Redesigning a minibinder against NifX

The starting design is an 85-residue helical minibinder that rests its first and fourth helices against NifX, a nitrogen fixation protein from Campylobacterales. All structures here are computer models of the two proteins together, and every binding outcome is a prediction drawn from them.

Target sequence, possibly one domain of the protein: MNNFFKIKIIGNNIKGYAMKVAFATKDLENINDHFGWAKQFAIYEISKDGSSLVEVVKTAEDIEDENSKIESKIEALKGASIVYCEAIGSTAAAKVVQNRIHPMKVTEPTSIQSAISSLKNMLNGNPPPWIKRIVANEGGAL

Starting binder sequence: NEIEIVSALVDLFDEFLVELAEVEEEGDEEKEEELLDELVKLMLKDNKDNPFVKQLVDYVKNSKEKPGEKVLEMPIMAMQYLINQ

Backbone model:
Amino acid sequence: MNNFFKIKIIGNNIKGYAMKVAFATKDLENINDHFGWAKQFAIYEISKDGSSLVEVVKTAEDIEDENSKIESKIEALKGASIVYCEAIGSTAAAKVVQNRIHPMKVTEPTSIQSAISSLKNMLNGNPPPWIKRIVANEGGAL
Amino acid sequence: NEIEIVSALVDLFDEFLVELAEVEEEGDEEKEEELLDELVKLMLKDNKDNPFVKQLVDYVKNSKEKPGEKVLEMPIMAMQYLINQ
Repeated sequence: MNNFFKIKIIGNNIKGYAMKVAFATKDLENINDHFGWAKQFAIYEISKDGSSLVEVVKTAEDIEDENSKIESKIEALKGASIVYCEAIGSTAAAKVVQNRIHPMKVTEPTSIQSAISSLKNMLNGNPPPWIKRIVANEGGAL
Repeated sequence: NEIEIVSALVDLFDEFLVELAEVEEEGDEEKEEELLDELVKLMLKDNKDNPFVKQLVDYVKNSKEKPGEKVLEMPIMAMQYLINQ
């Protein structure tokens, strides 16, 4: 509730619904890190009108327990609906899904801006029902 | 319609990602193959004429990746298909 209200206040009017998408990245330019090893995630807010980098989230690296590492990363990604990464293990993918985040493991070299462009184009077209559900959960009723 | 079917398959893939984690604890790639076969069977029930399902079945048949890796890649394949519509 408060996160939606904060997003709503950014402008004088609601600009339309947006989605938050996280990217596992070593350089803030490419989707080039493993979810389990990533030291940072770039979180963008993406709408049909544009995109903006909301946050670069740094992850805790001194956690030895593998499940605690995964939980720490998921907590850092709270609010995102999708996480893009170069690689992800099955345990992490399961936990990500269970926290209502869609893991997207890219299969070829992909830049963050390319992924954002594709998502914006989809939002400007006829977004599929699962995208509509994401937007409804983050910004309101469809 | 075709796009609504692919959108619903994203939810199915999410369910299978959870099952994949449970199967991998057993360390038996044969069980991963059985999981993948079950997923393919579910997709082909009533959806065999869907172009994305056809592409995915072809991928499963032709790819040399491990069965679990194929399941992990299905969400991005669905995303890419939906982006191109």

Binder helix 1 runs from the target's Pro128, Pro129 and Trp130, past Val97, to Ser90, and its Asp11 forms a salt bridge with target Arg133. Helix 4 covers the target's Met104, Leu119 and Met122, with its Glu69 and Glu73 pairing with target Lys105. Each candidate makes one substitution in the baseline, the best design so far.

1. Changing serine 7 to leucine scores far below the baseline. The helix 1 serine sits against target Pro129 and hydrogen-bonds to the backbone of Trp130. Leucine is larger and has no hydroxyl, so it may be unable to make that close polar approach. The model finds no reliable placement for this candidate.

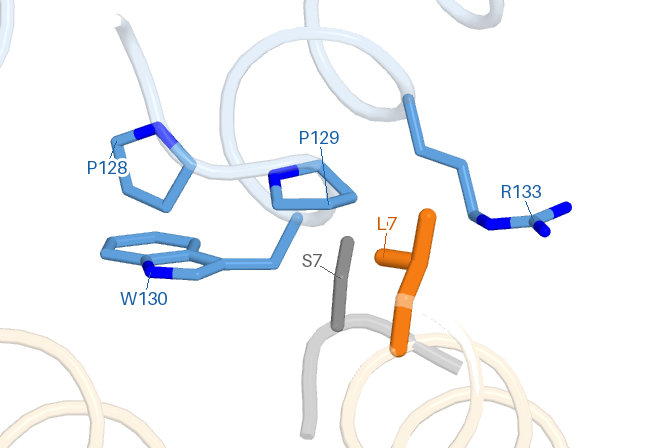
Serine 7 to leucine beside target Pro129 and Trp130, with the old side chain gray, the new one orange and target residues blue. Only one of the repeated predictions is pictured each time, with dashes for its possible hydrogen bonds; the text goes by what most predictions agree on, which may be fewer bonds.

2. Swapping alanine 21 to lysine is predicted to be very damaging. The alanine's methyl group lies against target Ser90, where a long, charged side chain may not fit. With lysine there, the binder's position is uncertain.

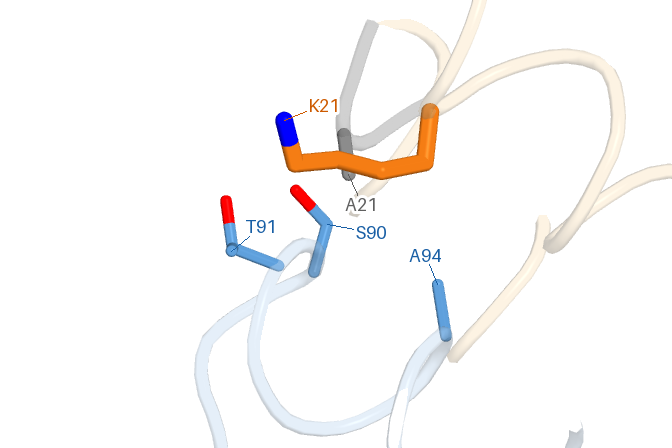
Alanine 21 to lysine, with target Ser90, Thr91 and Ala94.

3. The substitution of glutamate 4 to glycine is far inferior by the score. The glutamate only grazes target Pro129, so lost contact hardly explains why no dependable complex emerges. Glycine's flexibility may loosen the start of helix 1.

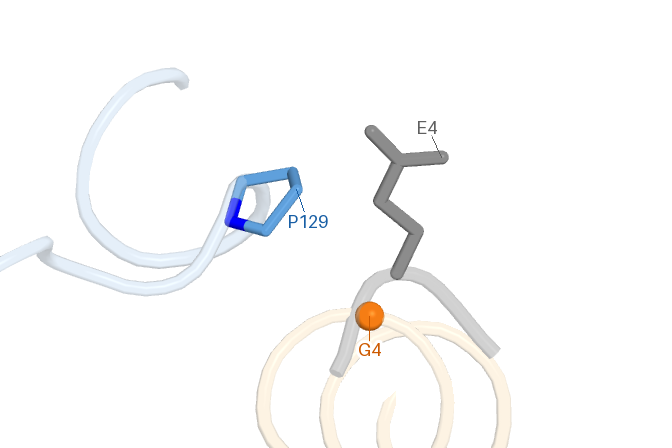
Glutamate 4 to glycine, near target Pro129.

4. Taking leucine 82 to asparagine scores far below the baseline. This helix 4 leucine lies against the rings of target Pro128 and Trp130. A polar amide may be a poor replacement as the binder currently sits, though the modeled complex is too uncertain to show why.

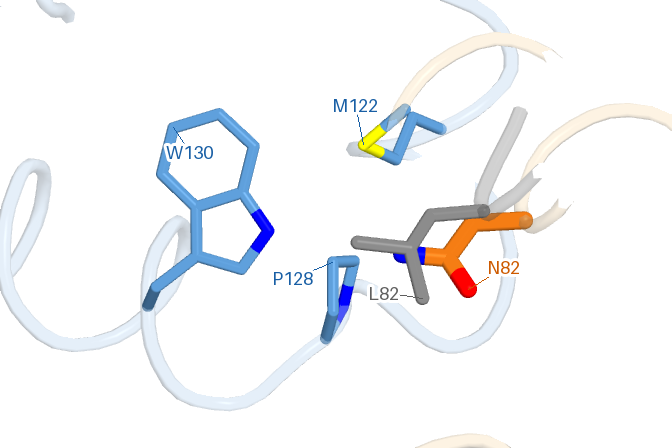
Leucine 82 to asparagine, with target Met122, Pro128 and Trp130.

5. Changing glutamate 24 to lysine is predicted to be highly damaging. The glutamate hydrogen-bonds to target Ser90, while lysine merely rests against it. Binder Leu20 and Ala21 also leave Ser90, and Val18 moves from target Ala94 to Val97. In this arrangement, the hydrogen bond may help hold the far end of helix 1 in place.

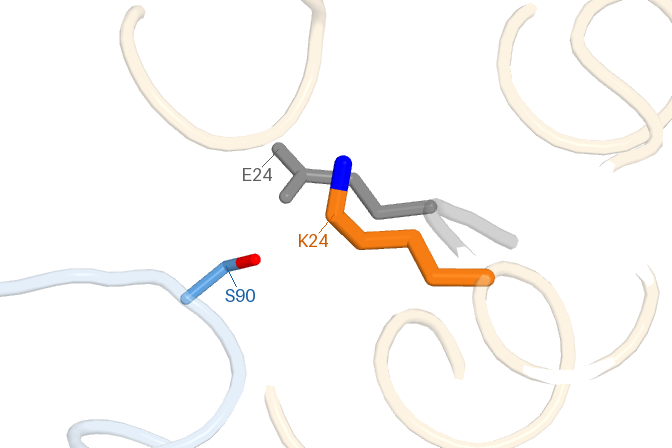
Glutamate 24 to lysine, beside target Ser90.

6. Enlarging leucine 17 to phenylalanine gives a candidate far inferior by the score. The leucine only brushes the target, whereas the ring presses on target Ser90, Ala93 and Ala94. Binder Phe13 and Ile3 gain contacts too, but Asp14 leaves target Val97, and Leu20 and Glu24 lose their hold on Ser90. The bulky ring seems to displace its neighbors.

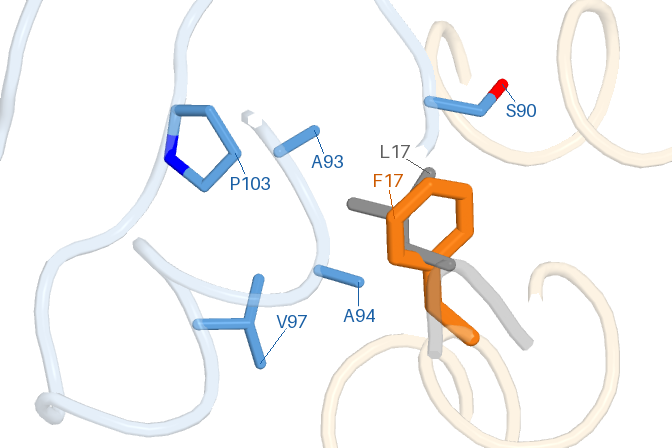
Leucine 17 to phenylalanine, with target Ser90, Ala93, Ala94 and Val97.

7. Shortening glutamate 24 to aspartate scores below the baseline. Both the negative charge and the hydrogen bond to target Ser90 survive, so the contacts do not explain the drop. The shorter reach may make that bond awkward.

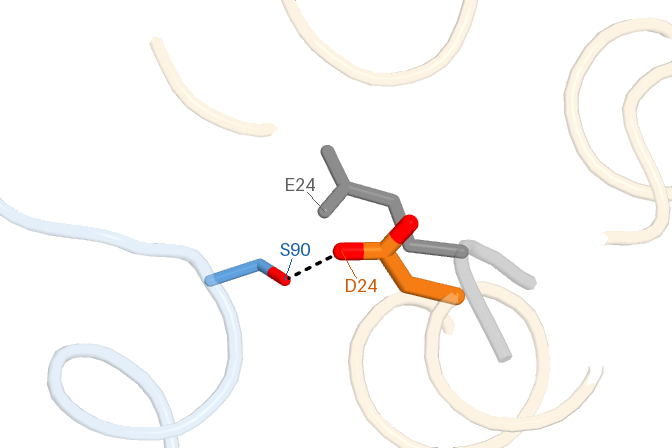
Glutamate 24 to aspartate, beside target Ser90.

8. Trimming isoleucine 3 to valine is predicted to be very damaging. The isoleucine meets target Pro128 at the start of helix 1, and valine, one carbon smaller, may fall short. The model cannot place this candidate with confidence, so the cause remains uncertain.

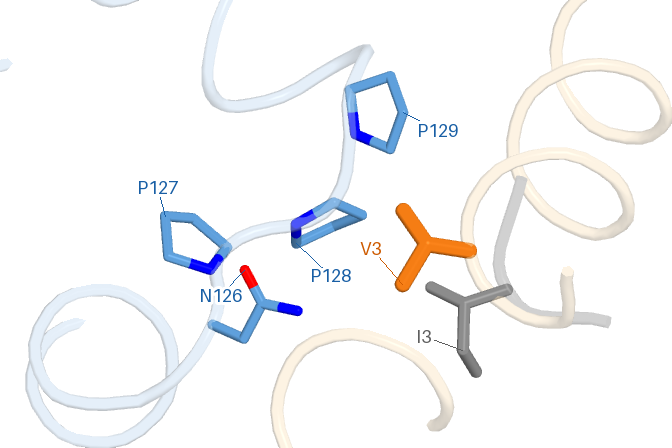
Isoleucine 3 to valine, laid onto the earlier design's pose, with target Asn126, Pro128 and Pro129.

9. Changing methionine 79 to lysine scores above the baseline and is carried forward. The methionine sits in helix 4 against target Met104, Leu119, Met122 and Trp130. Lysine keeps Met104 and Trp130 and adds a hydrogen bond to His102, plausibly because it combines a greasy stem with a polar tip. The binder also shifts: its Leu72 reaches target Ser90, Gln80 reaches Met104 and Ile83 reaches Trp130, while Ile3, Ser7 and Val10 lose contacts around Pro128 and Trp130. The gain may owe as much to this repositioning as to the new bond.

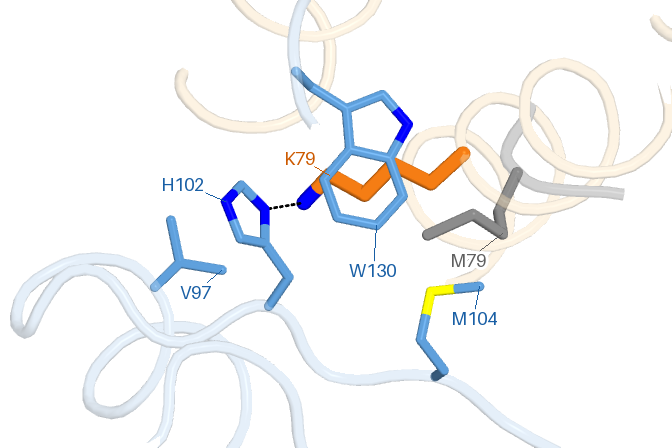
Methionine 79 to lysine, with the old binder laid onto the new pose, beside target His102, Met104 and Trp130.

10. The substitution of leucine 82 to asparagine, now alongside Lys79, is predicted to be advantageous and joins the baseline. Asparagine keeps the contact with target Pro128 and hydrogen-bonds to Trp130, which leucine's side chain cannot do. Helix 1 also settles in, with Ile3 against target Asn126 and Pro128, and Glu4 against Pro129. This same substitution fared very poorly in candidate 4, so the shift that came with Lys79 probably brings the amide to a useful position.

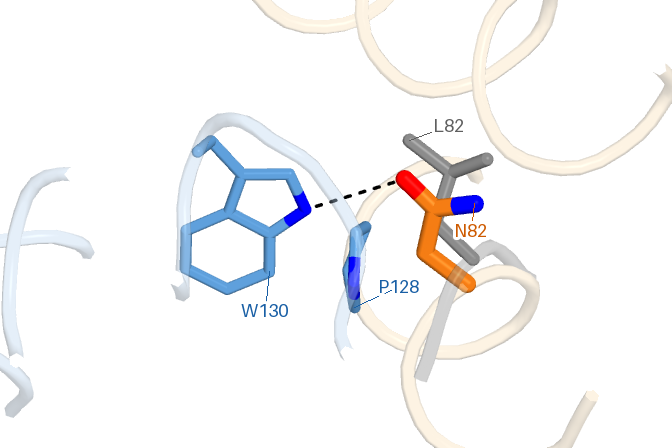
Leucine 82 to asparagine, with target Pro128 and Trp130.

11. Swapping valine 10 to lysine is far inferior by the score. Valine packs against target Trp130. Lysine does too, and adds a hydrogen bond to the backbone of Pro103, but the binder moves and its Ile3 and Glu4 lose the target's Asn126, Pro128 and Pro129. The new bond apparently cannot make up for unseating the start of helix 1.

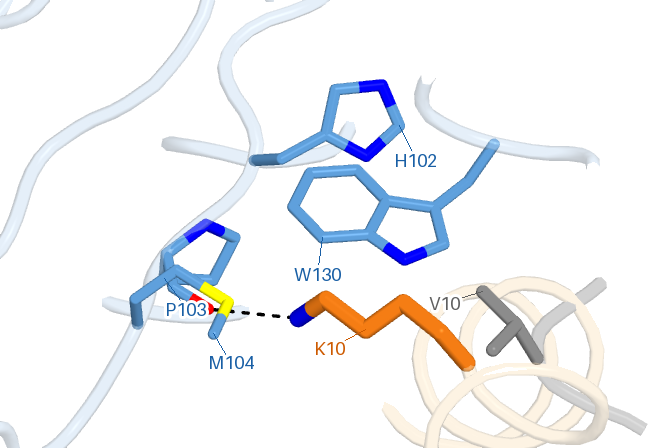
Valine 10 to lysine, with target His102, Pro103, Met104 and Trp130.

12. Changing asparagine 82 to isoleucine scores far below the baseline. Isoleucine still touches target Pro128 but gives up the hydrogen bond to Trp130, and binder Ile3 and Glu4 again lose their contacts. Together with the leucine comparison, this suggests the current pose needs the amide more than hydrophobic bulk.

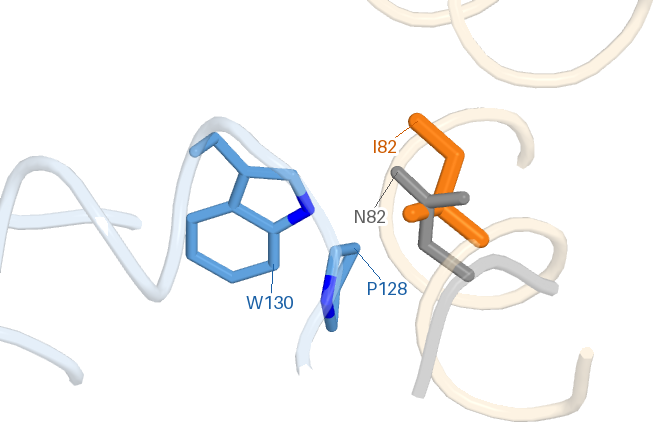
Asparagine 82 to isoleucine, with target Pro128 and Trp130.

13. Extending valine 18 to isoleucine is predicted to be tolerated, with no clear gain, so valine stays. In this baseline the helix 1 valine touches target Gln98. Isoleucine reaches Val97 as well, but that extra packing appears to count for little.

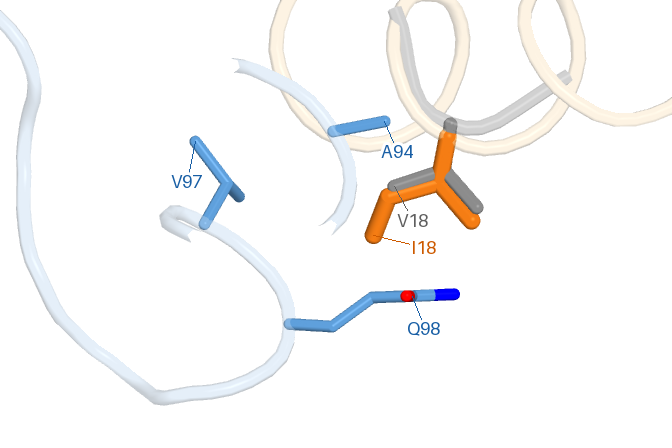
Valine 18 to isoleucine, with target Ala94, Val97 and Gln98.

14. Changing aspartate 14 to arginine is predicted to be severely damaging. The aspartate lies against target Val97, midway along helix 1, and the arginine candidate has no trustworthy placement. Crowding is one possible cause, and another is a new positive charge near binder Lys79.

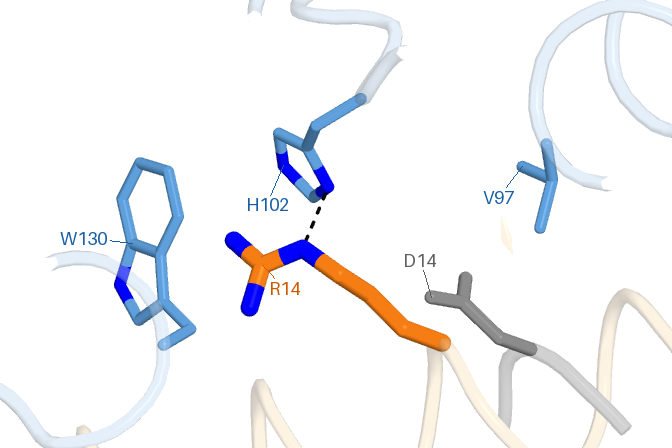
Aspartate 14 to arginine, with target Val97, His102 and Trp130.

15. On this baseline, glutamate 24 to lysine scores about level and is not kept. As in candidate 5, the hydrogen bond to target Ser90 gives way to simple contact, but here no neighboring contacts are lost. The repositioned binder seems less dependent on that bond, perhaps because its Leu72 also meets Ser90.

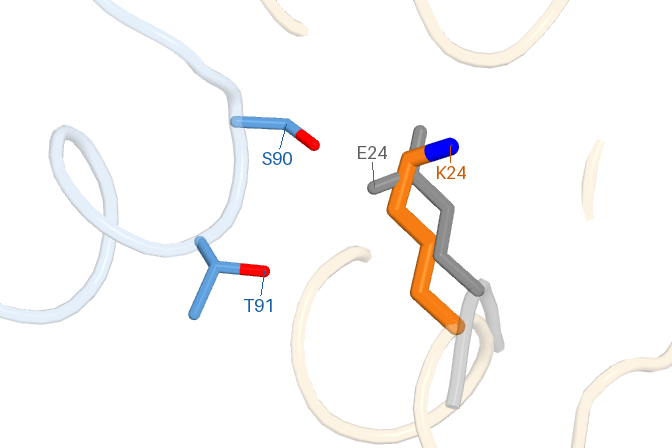
Glutamate 24 to lysine, with target Ser90 and Thr91.

16. Taking glutamate 24 to glutamine is neither superior nor inferior by the score, and glutamate stays. The amide preserves the hydrogen bond to target Ser90 without the charge. Negative, neutral and positive side chains thus fare alike in this pose.

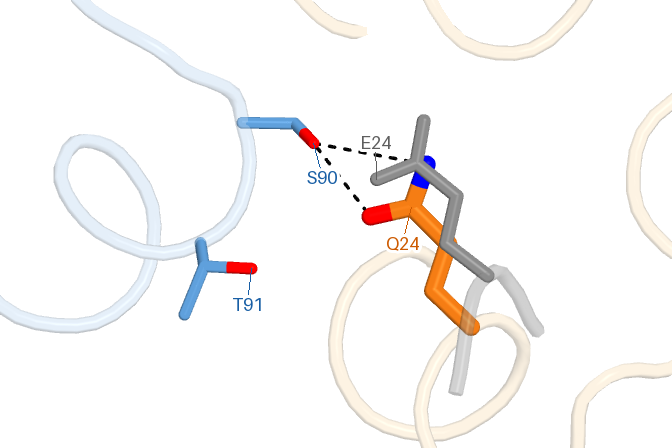
Glutamate 24 to glutamine, with target Ser90 and Thr91.

17. Swapping leucine 72 to histidine scores far below the baseline. The leucine gives helix 4 its contact with target Ser90. A flat, polar ring may fit that spot poorly, though the model offers no convincing complex to inspect.

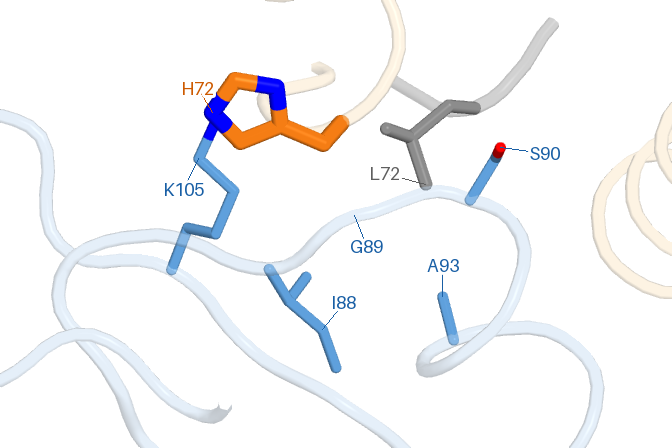
Leucine 72 to histidine, laid onto the earlier design's pose, with target Ile88, Ser90 and Ala93.

18. Changing valine 18 to methionine is predicted to be tolerated, scoring about the same, and is not adopted. Like isoleucine, methionine keeps target Gln98 and adds Val97. The position appears to have room for larger hydrophobic side chains without rewarding them.

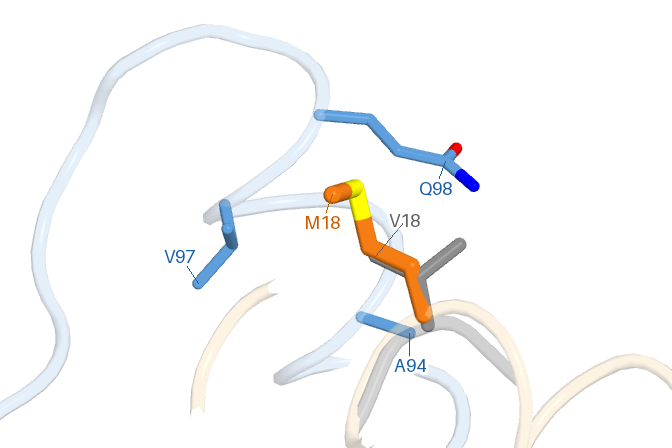
Valine 18 to methionine, with target Ala94, Val97 and Gln98.

19. Reducing asparagine 82 to glycine is inferior by the score. Glycine loses the hydrogen bond to target Trp130 and scarcely reaches Pro128, while binder Ile3, Glu4 and Val10 lose contacts nearby. The drop is smaller than with isoleucine, hinting that an ill-suited side chain costs more here than an absent one.

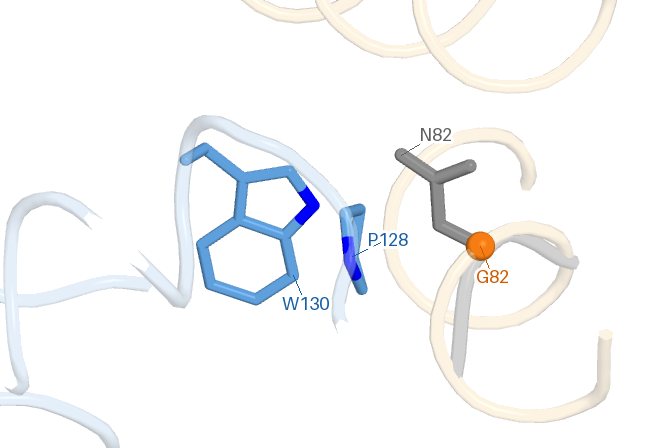
Asparagine 82 to glycine, with target Pro128 and Trp130.

The best design overall is candidate 10, which carries methionine 79 to lysine and leucine 82 to asparagine. It scores far above the starting design, and its interface is modeled with confidence.

Final binder sequence: NEIEIVSALVDLFDEFLVELAEVEEEGDEEKEEELLDELVKLMLKDNKDNPFVKQLVDYVKNSKEKPGEKVLEMPIMAKQYNINQ

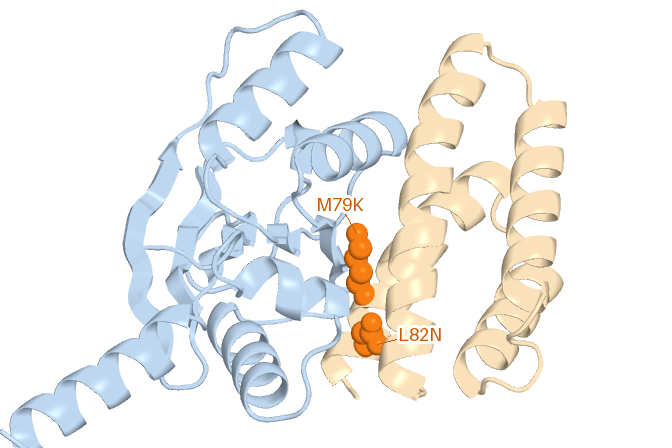
The final complex, with the target pale blue, the binder pale orange and the side chains that differ from the start as orange spheres.

The predictions favor a binder that gathers both helices around the target's Trp130 and the neighboring Pro128 and Pro129. On helix 4, that means a long, polar-tipped Lys79 reaching target His102 and, with that lysine in place, an amide at 82 bonding to Trp130. On helix 1, they favor the full length of Ile3, a small hydroxyl at 7 and a compact hydrophobic side chain at 10. Binder Ile76 and Ile83 cover target Met104, while Asp11 and Glu73 pair with target Arg133 and Lys105, although these positions go untested.

Toward target Ser90 and Val97, the predictions favor keeping binder Asp14, Leu17, Ala21 and Leu72, while positions 18 and 24 allow some variety in the final pose. They disfavor glycine at 4 or 82, long positive side chains at 10, 14 or 21, rings at 17 or 72, and added contacts that come at the expense of the grip around the target's prolines.